A tryptophan sits on one of this target's helices, offering a broad aromatic face in a site otherwise rich in charged side chains. The target was a DUF503 domain-containing protein from Chloroflexota, and the binder was an antibody Fv.

Target sequence: MPIVSCWLELDLPSRTLKEKRSIVKHIVNRVRQHFNVAAAEMELQDVVGSATLCFVTVSNDYRYAEGLLEQVVAWVERERPDVVIVEYSIEEV

Starting antibody: VH: QVQLQQSGSELVRPGASVKLSCKASGYTENLIDSHWVKQRPGQGLEWIGTIGTSSGKIYYDEKFKNKATLTVDTSSSTAFMQLSSLTSEDSAVYFCTRRALDDDDDDIVEYWGQGTLVTVSA VL: QAVVTQESALTTSPGETVTLTCRSSTGAVTTGNFANWVQEKPDHFFTGLIGDTDYRFPGVPARFSGSLIGHKAALTITGAQTEDESVYFCALWIGSSRVFGGGTKLTVL

Computed backbone of the complex, before any changes:
């Protein structure tokens, strides 16, 4: 199956939903701009200090798709060091 | 707006330690990180390390991981760098840079401090 | 040891377009290197211009833009002004380190 997803669980430093939404918007928008992926917040929309994000790509080469999604995770680590990555998983859909 | 104020010049002896500070003032609610940079005359800029503001996650350049210790006090919005076992090679101007997310405009802003001169002299 | 290379000096004139480049010794520069551009004016006055390759910080004049050109990061000044005479540094994340270039001295005659 050439469709690959990355689920990313985050602890956020936000103290209000407005602050959280700004953090999530920054991550989602910049990832979409830099990488050939679809991106969305999937769960915990009303939880101030947490977010669950999903990134999806398609490729005829699983290792290429996995590598691209690892680069997305690395982007979050470098550009948002204030955010804690609790867990992530990369899976074929 | 955020303003960064770094601590004053230091004149220290070889073998001593010094702790530099970088206080952010103004709208400091969404500080992302602090970077520390060394500038010696004729040597350009060297990155020392980065600390995430609320996470405490730290990245060091390999050359500085046994020289520098980065900390942050989120309650005072102040980042710190301690330099240990000072030698003449540590004489330089040290800069703090900090990034912030502006909730209203969803902008990332990068601020630079004025620098702190450290002179290591026998 | 990764090395980041910039032109040592460039000369331009008011109104001209000038492009400064930033090359990595380890390979092509990509968005995964998070290119950052900083302007230094006399008395150690640093101003951040561009982060994350092409993100112009608020307050930075629109004549400054960041991009990737070929295998390099680039800072383009479209319509250079005399106050743009400065030293410009780029920095790239390479592996677990952030590496500064040697700086480009831009002269605007």
């Amino acid at each position: 199956m050439p469709i690959v997803s990355c689920w990313l669980e985050l602890d956020l430093p936000s103290r209000t939903l407005k602050e959280k939404r700004s953090i999530v918007k920054h991550i989602v928008n910049r990832v979409r701009q830099h990488f050939n992926v679809a991106a969305a917040e999937m769960e915990l929309q009303d939880v101030v200090g947490s977010a669950t994000l999903c990134f999806v790509t398609v490729s005829n080469d699983y290792r290429y798709a996995e590598g691209l999604l690892e680069q997305v995770v690395a982007w979050v680590e470098r550009e948002r060091p204030d955010v804690v990555i609790v867990e992530y998983s990369i899976e074929e859909v | 707006q955020v303003q960064l104020q770094q601590s004053g010049s230091e004149l220290v002896r070889p073998g001593a330690s010094v702790k530099l500070s970088c206080k952010a003032s103004g709208y400091t609610e969404n500080l992302i990180d602090s970077h520390w940079v060394k500038q010696r005359p004729g040597q350009g800029l060297e990155w020392i390390g980065t600390i995430g503001t609320s996470s405490g996650k730290i990245y060091y350049d390999e050359k500085f991981k046994n020289k520098a210790t980065l900390t942050v006090d989120t309650s005072s919005s102040t980042a710190f760098m301690q330099l240990s076992s000072l030698t003449s090679e540590d004489s330089a101007v040290y800069f703090c840079t900090r990034r912030a997310l502006d909730d209203d405009d969803d902008d990332i802003v990068e601020y630079w401090g004025q620098g702190t001169l450290v002179t290591v002299s026998a | 040891q990764a090395v980041v290379t910039q032109e040592s000096a460039l000369t331009t004139s008011p109104g001209e377009t000038v492009t400064l480049t930033c090359r990595s010794s380890t390979g092509a520069v990509t968005t995964g290197n998070f290119a950052n551009w900083v302007q230094e004016k006399p008395d150690h006055f640093f101003t951040g211009l561009i982060g994350d390759t092409d993100y112009r910080f608020p307050g930075v004049p629109a004549r400054f833009s960041g991009s990737l050109i070929g295998h390099k990061a680039a800072l383009t000044i479209t319509g250079a002004q005399t106050e743009d005479e400065s030293v410009y540094f780029c920095a790239l994340w390479i592996g677990s380190s952030r590496v500064f270039g040697g700086g480009t001295k831009l002269t605007v005659l």

The structures and binding effects here were all computed, and would take experiments to confirm. I'll prefix heavy-chain residues with H: and light-chain residues with L:, numbering sequentially along each chain. Target residues carry no prefix.

That tryptophan was W75. At the start, the light chain covered it along with R30, H34 and R78, while the heavy chain spanned the helix from K18 to H26 and the loop from R80 to D82. Each variant was made from, and compared with, the best design so far.

## Variant 1: H:S55T

Let's begin in CDR-H2, where H:S55 hydrogen-bonded to the backbone of P81 and rested against D82. H:S55T ranked about level with the start and was not kept. Threonine preserved both contacts and also reached V83, to no evident benefit.

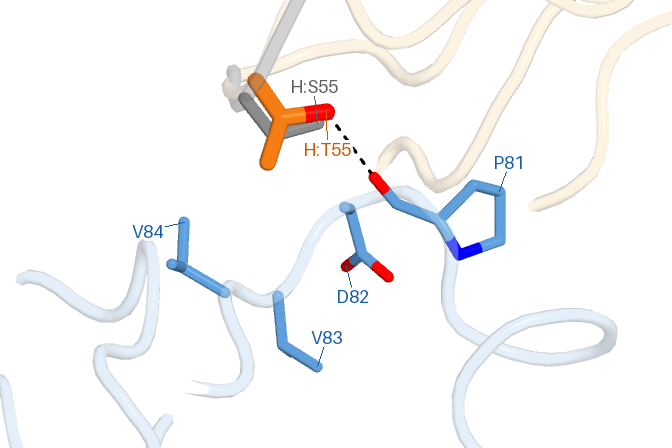
H:S55T beside target P81, D82, V83 and V84, with the old side chain gray, the new one orange and the target's residues blue. Throughout, dashed lines are the polar contacts of just the one model drawn; the text goes by what most predictions agree on, which may be fewer bonds.

## Variant 2: L:T31P

Over in CDR-L1, L:T31 lay against H34. With L:T31P, the antibody was predicted to bind worse. Proline still touched H34, so the contacts offered no explanation, though its rigid ring may have constrained the loop.

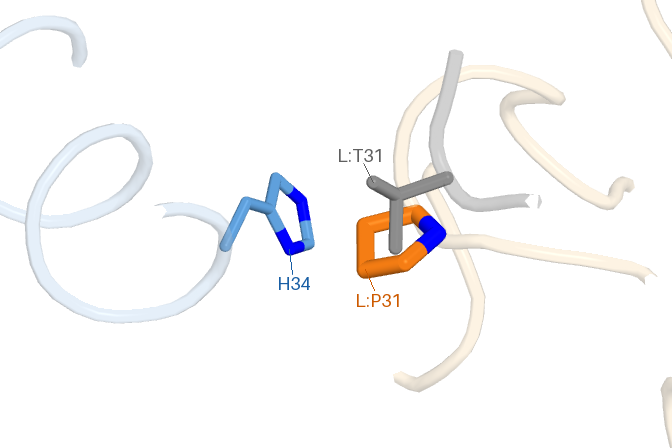
L:T31P next to target H34.

## Variant 3: H:E110L

H:E110, in CDR-H3, had no steady contact with the target. The H:E110L variant ranked higher and became the best design so far. Leucine made no lasting contact either, so any effect was presumably indirect. Perhaps it helped to remove a negative charge from a very acidic loop.

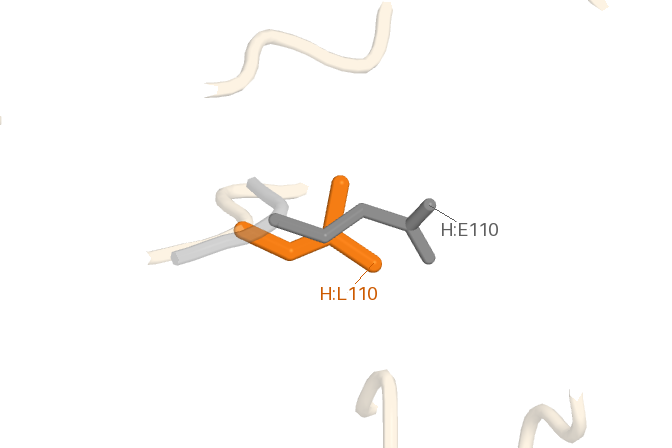
H:E110L, with no target residue close enough to be drawn.

## Variant 4: H:I32L and H:D103E

Now take two conservative substitutions together, H:I32L and H:D103E. In CDR-H1, H:I32 packed against R80, P81 and D82. In CDR-H3, H:D103 touched K18 and the like-charged E19. The pair was far inferior by the score, and no reliable binding arrangement emerged. Leucine's different branching or glutamate's longer reach could have been responsible, but this variant could not separate them.

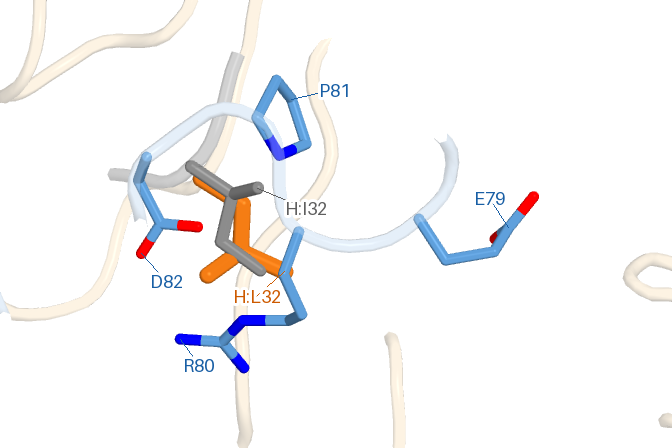
H:I32L with target E79, R80, P81 and D82.

## Variant 5: H:S55T with H:L110 in place

H:S55T came up again, with the serine still bonded to the P81 backbone and touching D82. This time the variant ranked higher, and it was carried forward. Threonine again added V83, and neighbouring H:S54 gained a hydrogen bond to the D82 backbone. The extra methyl may have settled the loop, although the differing results suggest a benefit that depended on context or on variation in the calculation.

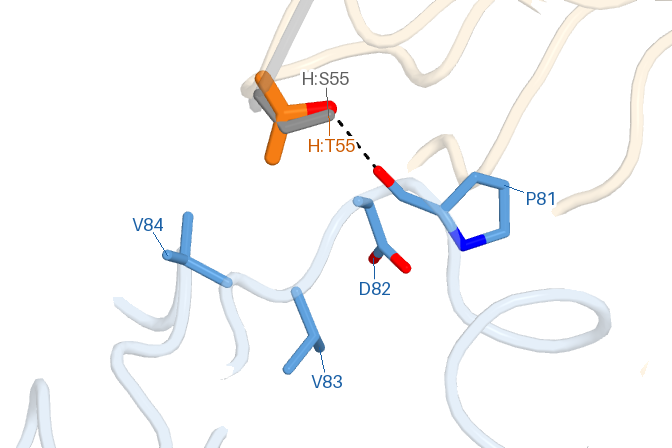
H:S55T alongside target P81 through V84.

## Variant 6: L:T31K and L:G95R

Here L:T31K and L:G95R added positive charges to the light chain. L:T31 had touched H34, and the backbone of L:G95, in CDR-L3, had hydrogen-bonded to R78. Predicted binding was worse. Lysine stayed on H34, but arginine only grazed R78 and the hydrogen bond vanished. H:L101 gained H26, while H:D103 lost its packing on K18 and E19, and L:D52 its packing on E79. Bringing an arginine up to R78 was plausibly costly, though the lysine may have contributed.

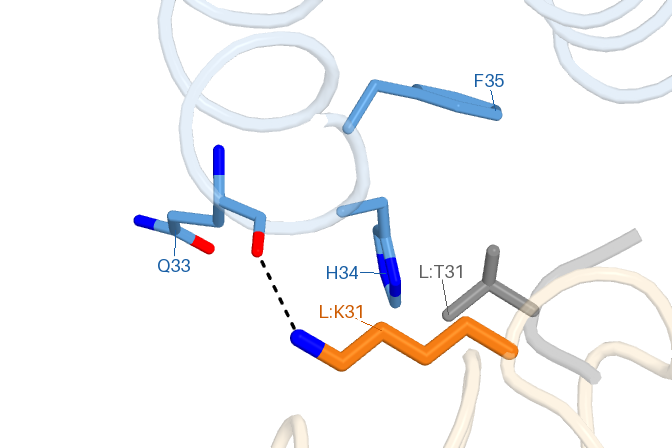
L:T31K near target Q33, H34 and F35.

## Variant 7: H:D103L and L:T31I

H:D103L and L:T31I each replaced a polar side chain with a hydrophobic one. The aspartate had lain against K18 and E19, and the threonine against H34. This combination was superior by the score, and both substitutions were kept. Leucine packed on E19, and isoleucine reached F35 as well as H34, although L:D52 lost a backbone hydrogen bond to H34. Relief of charge repulsion and broader aromatic packing were both reasonable explanations.

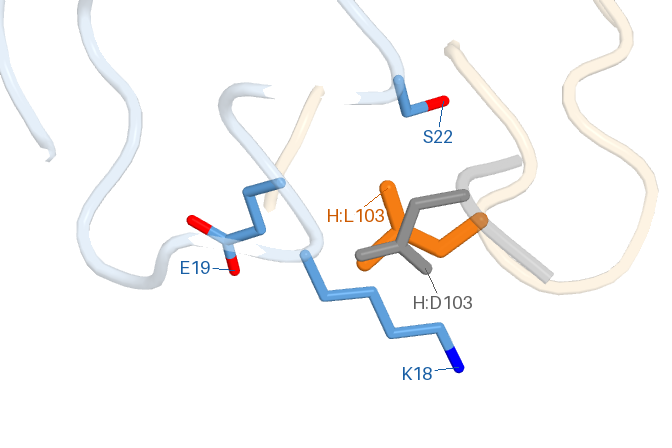
H:D103L with target K18, E19 and S22.

## Variant 8: H:E29T and L:D54S

Consider two more acidic residues. H:E29, in CDR-H1, sat near the like charge of E19, while L:D54, in CDR-L2, formed a salt bridge with R30. Together, H:E29T and L:D54S ranked lower. Threonine hydrogen-bonded to E19, but serine left R30 and merely brushed H34. Losing the salt bridge probably outweighed anything the threonine offered.

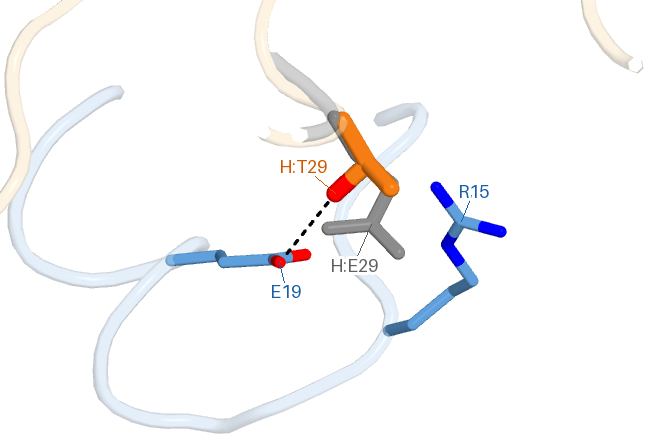
H:E29T near target R15 and E19.

## Variant 9: L:I31N

L:I31 now packed against H34 and F35, and L:I31N put a polar amide there. The result was inferior by the score. Asparagine hydrogen-bonded to the side chain and backbone of H34 but lost F35. Backbone hydrogen bonds also appeared from L:D52 to H34 and from H:E29 to R15. Notice that added hydrogen bonds did not compensate: this spot seemed to prefer a nonpolar side chain that reached F35.

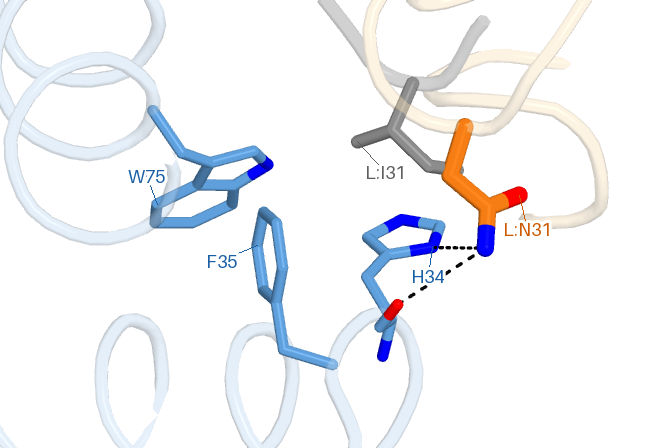
L:I31N beside target H34, F35 and W75.

## Variant 10: H:N30Y and L:F34Y

H:N30Y and L:F34Y introduced tyrosines into CDR-H1 and CDR-L1. H:N30 had touched E19, and L:F34 had lain against W75, R78 and E79. Predicted binding hardly changed, and neither was kept. L:Y34 retained the same partners, while H:Y30 spread over P13, E19, I23 and D82, hydrogen-bonding to the last. Among other shifts, H:I32 lost P81, so the new packing may have been offset by what it displaced.

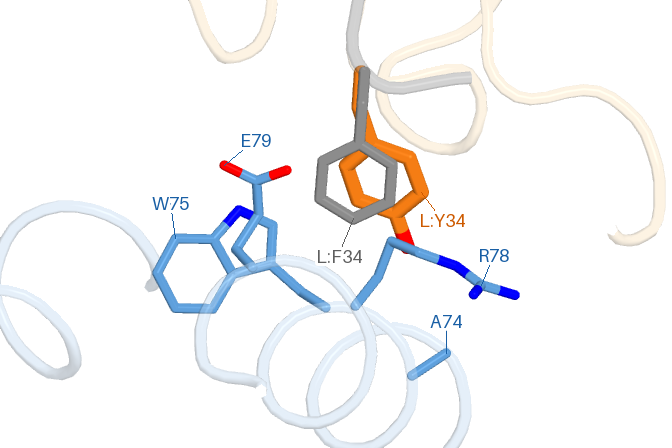
L:F34Y with target A74, W75, R78 and E79.

## Variant 11: L:Y55Q

In CDR-L2, L:Y55 leaned on R30. L:Y55Q scored about the same and was set aside. Glutamine also lay against R30, suggesting that the ring was dispensable. Farther away, CDR-H3 lost its salt bridges to K18 and K25 while gaining packing on S22 and H26.

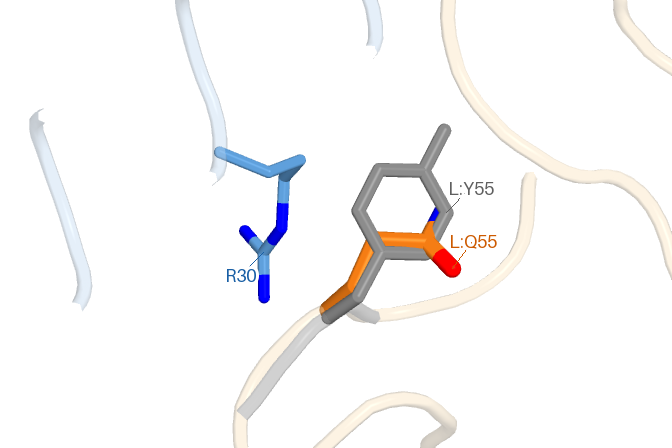
L:Y55Q against target R30.

## Variant 12: H:I32G and L:D54H

H:I32G removed the side chain that met R80, P81 and D82, and L:D54H replaced the aspartate paired with R30. The variant was predicted to bind far worse, and it could not be placed on the target with confidence. Glycine has no side chain to pack, and histidine cannot supply a negative charge, so either could have done the damage.

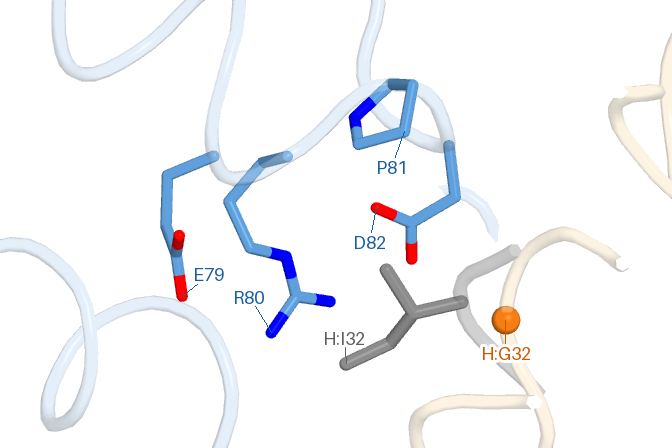
H:I32G laid onto the earlier design's pose, with target E79, R80, P81 and D82.

## Variant 13: H:D33E

H:D33E lengthened a CDR-H1 acid that touched P81. The ranking stayed about where it was, and aspartate remained. Glutamate also touched P81, while H:N30 gained a hydrogen bond to R80 and H:E29 moved away from E19. Apparently there was room for either acid.

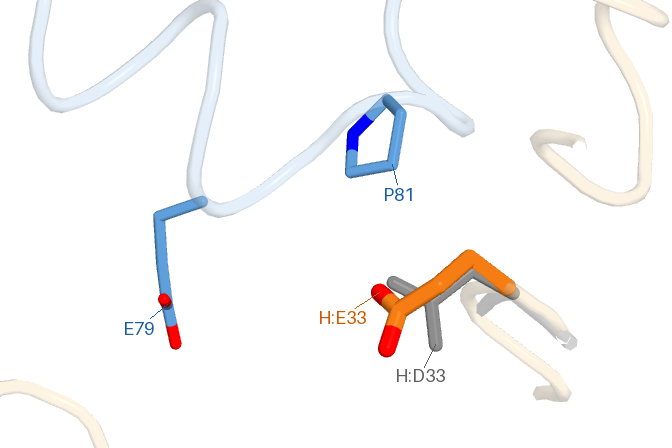
H:D33E near target E79 and P81.

## Variant 14: H:I32Y

H:I32Y, on its own, put an aromatic ring where isoleucine packed on R80, P81 and D82. It ranked far lower. Tyrosine kept R80 and D82 but lost P81, and H:E29 shifted away from E19. Here we can assign the loss to one position. Together with the poor results of the leucine and glycine pairs, it suggested that this loop required something close to isoleucine's shape.

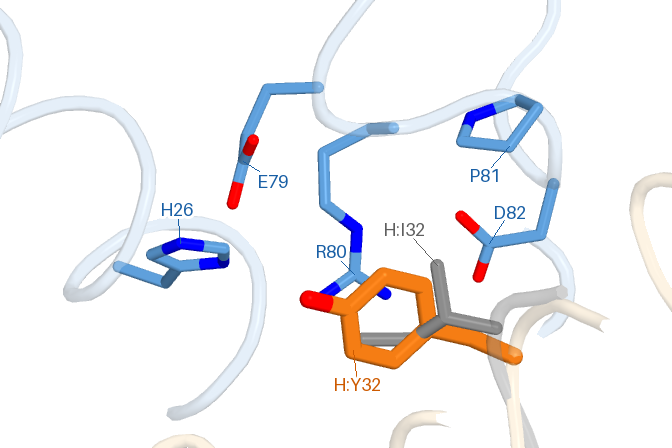
H:I32Y among target H26, E79, R80, P81 and D82.

## Variant 15: H:E29K and L:Y55N

H:E29K reversed the charge near E19, and L:Y55N shortened the residue lying on R30. By the score this was roughly a tie, and neither substitution was adopted. Lysine only skimmed R15 and E19, asparagine scarcely met R30, and CDR-H3 gained packing on S22 and H26. No salt bridge to E19 formed, which may be why reversing the charge brought no visible gain.

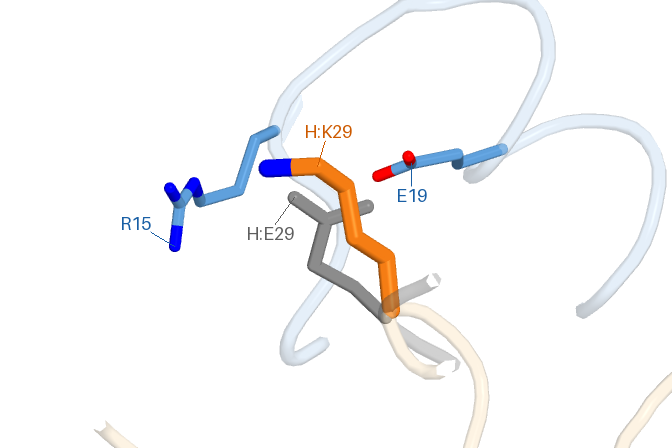
H:E29K near target R15 and E19.

## Variant 16: H:L101N and H:I108V

Back in CDR-H3, H:L101 packed on S22 and I23, and H:I108 on H26. With H:L101N and H:I108V, predicted binding became far worse. Valine still touched H26, but asparagine left the helix and hydrogen-bonded to R80, and L:I31 lost F35. The loss of leucine's hydrophobic packing was the likelier cause, though neither substitution was tested alone.

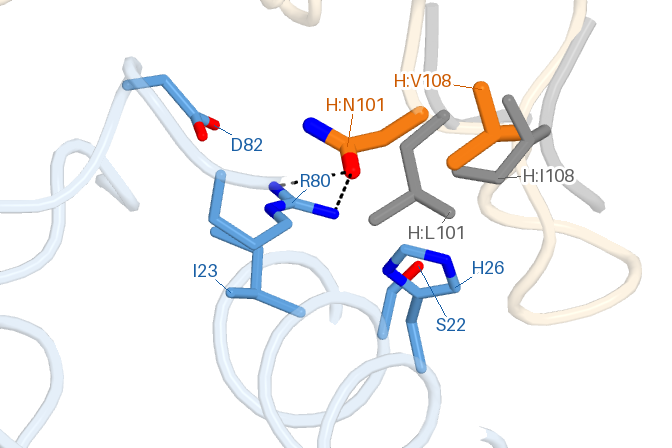
H:L101N and H:I108V with target S22, I23, H26, R80 and D82.

## Variant 17: H:E29S and L:S96D

H:E29S removed the acid near E19, while L:S96D added one in CDR-L3, where serine had no steady target contact. The pair was predicted to bind better and was kept. H:S29 hydrogen-bonded to R15, and L:D96 formed a salt bridge with R78. In effect, a negative charge moved from beside a glutamate to beside an arginine, and either half of that move could have helped.

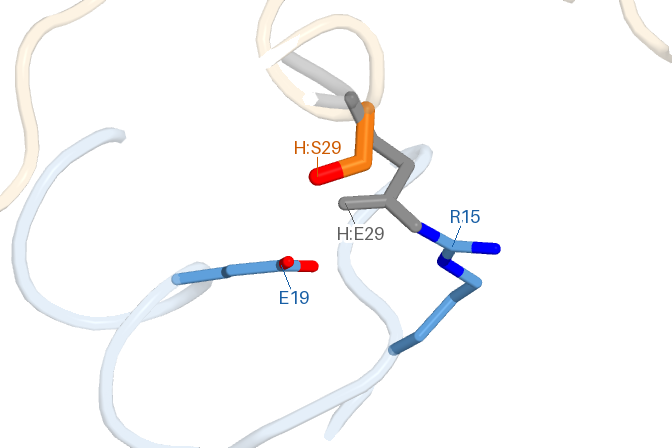
H:E29S beside target R15 and E19.

## What this target wants

That variant was the best overall, carrying H:E29S, H:S55T, H:D103L, H:E110L, L:T31I and L:S96D. It ranked far higher than the start, with a confidently predicted interface.

Final antibody: VH: QVQLQQSGSELVRPGASVKLSCKASGYTSNLIDSHWVKQRPGQGLEWIGTIGTSTGKIYYDEKFKNKATLTVDTSSSTAFMQLSSLTSEDSAVYFCTRRALDLDDDDIVLYWGQGTLVTVSA VL: QAVVTQESALTTSPGETVTLTCRSSTGAVTIGNFANWVQEKPDHFFTGLIGDTDYRFPGVPARFSGSLIGHKAALTITGAQTEDESVYFCALWIGDSRVFGGGTKLTVL

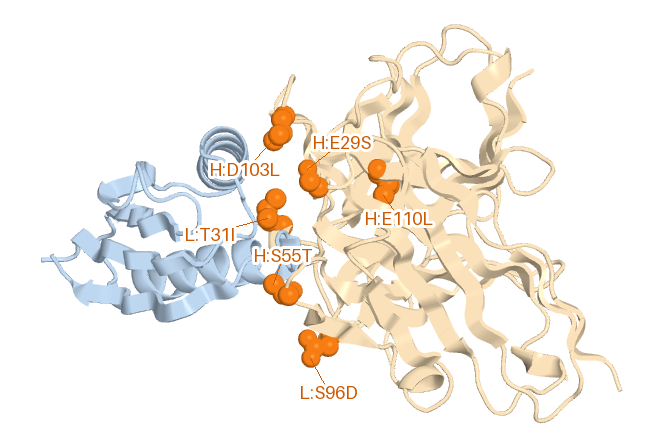
The whole final complex, with the target pale blue, the binder pale orange and the side chains that differ from the start as orange spheres.

So what did the predictions favor? First, well-fitted nonpolar packing: isoleucine at H:32 against R80 to D82, isoleucine at L:31 against H34 and F35, and probably leucine at H:101 against S22 and I23. Threonine at H:55 offered both a hydroxyl for the P81 backbone and packing on V83.

Second, judging from paired substitutions, they favored acids facing the target's arginines, L:D54 at R30 and L:D96 at R78, with uncharged residues at H:29 and H:103 near E19. Leucine at H:110 helped without steady contact. Around W75, an aromatic ring at L:34 and the aspartate at L:52 were present throughout, as was H:R99 facing E79, so their necessity went untested.

The predictions argued against reshaping H:I32, putting proline or asparagine at L:31, and probably placing an arginine opposite R78. They gave little reason to trade hydrophobic packing for extra hydrogen bonds.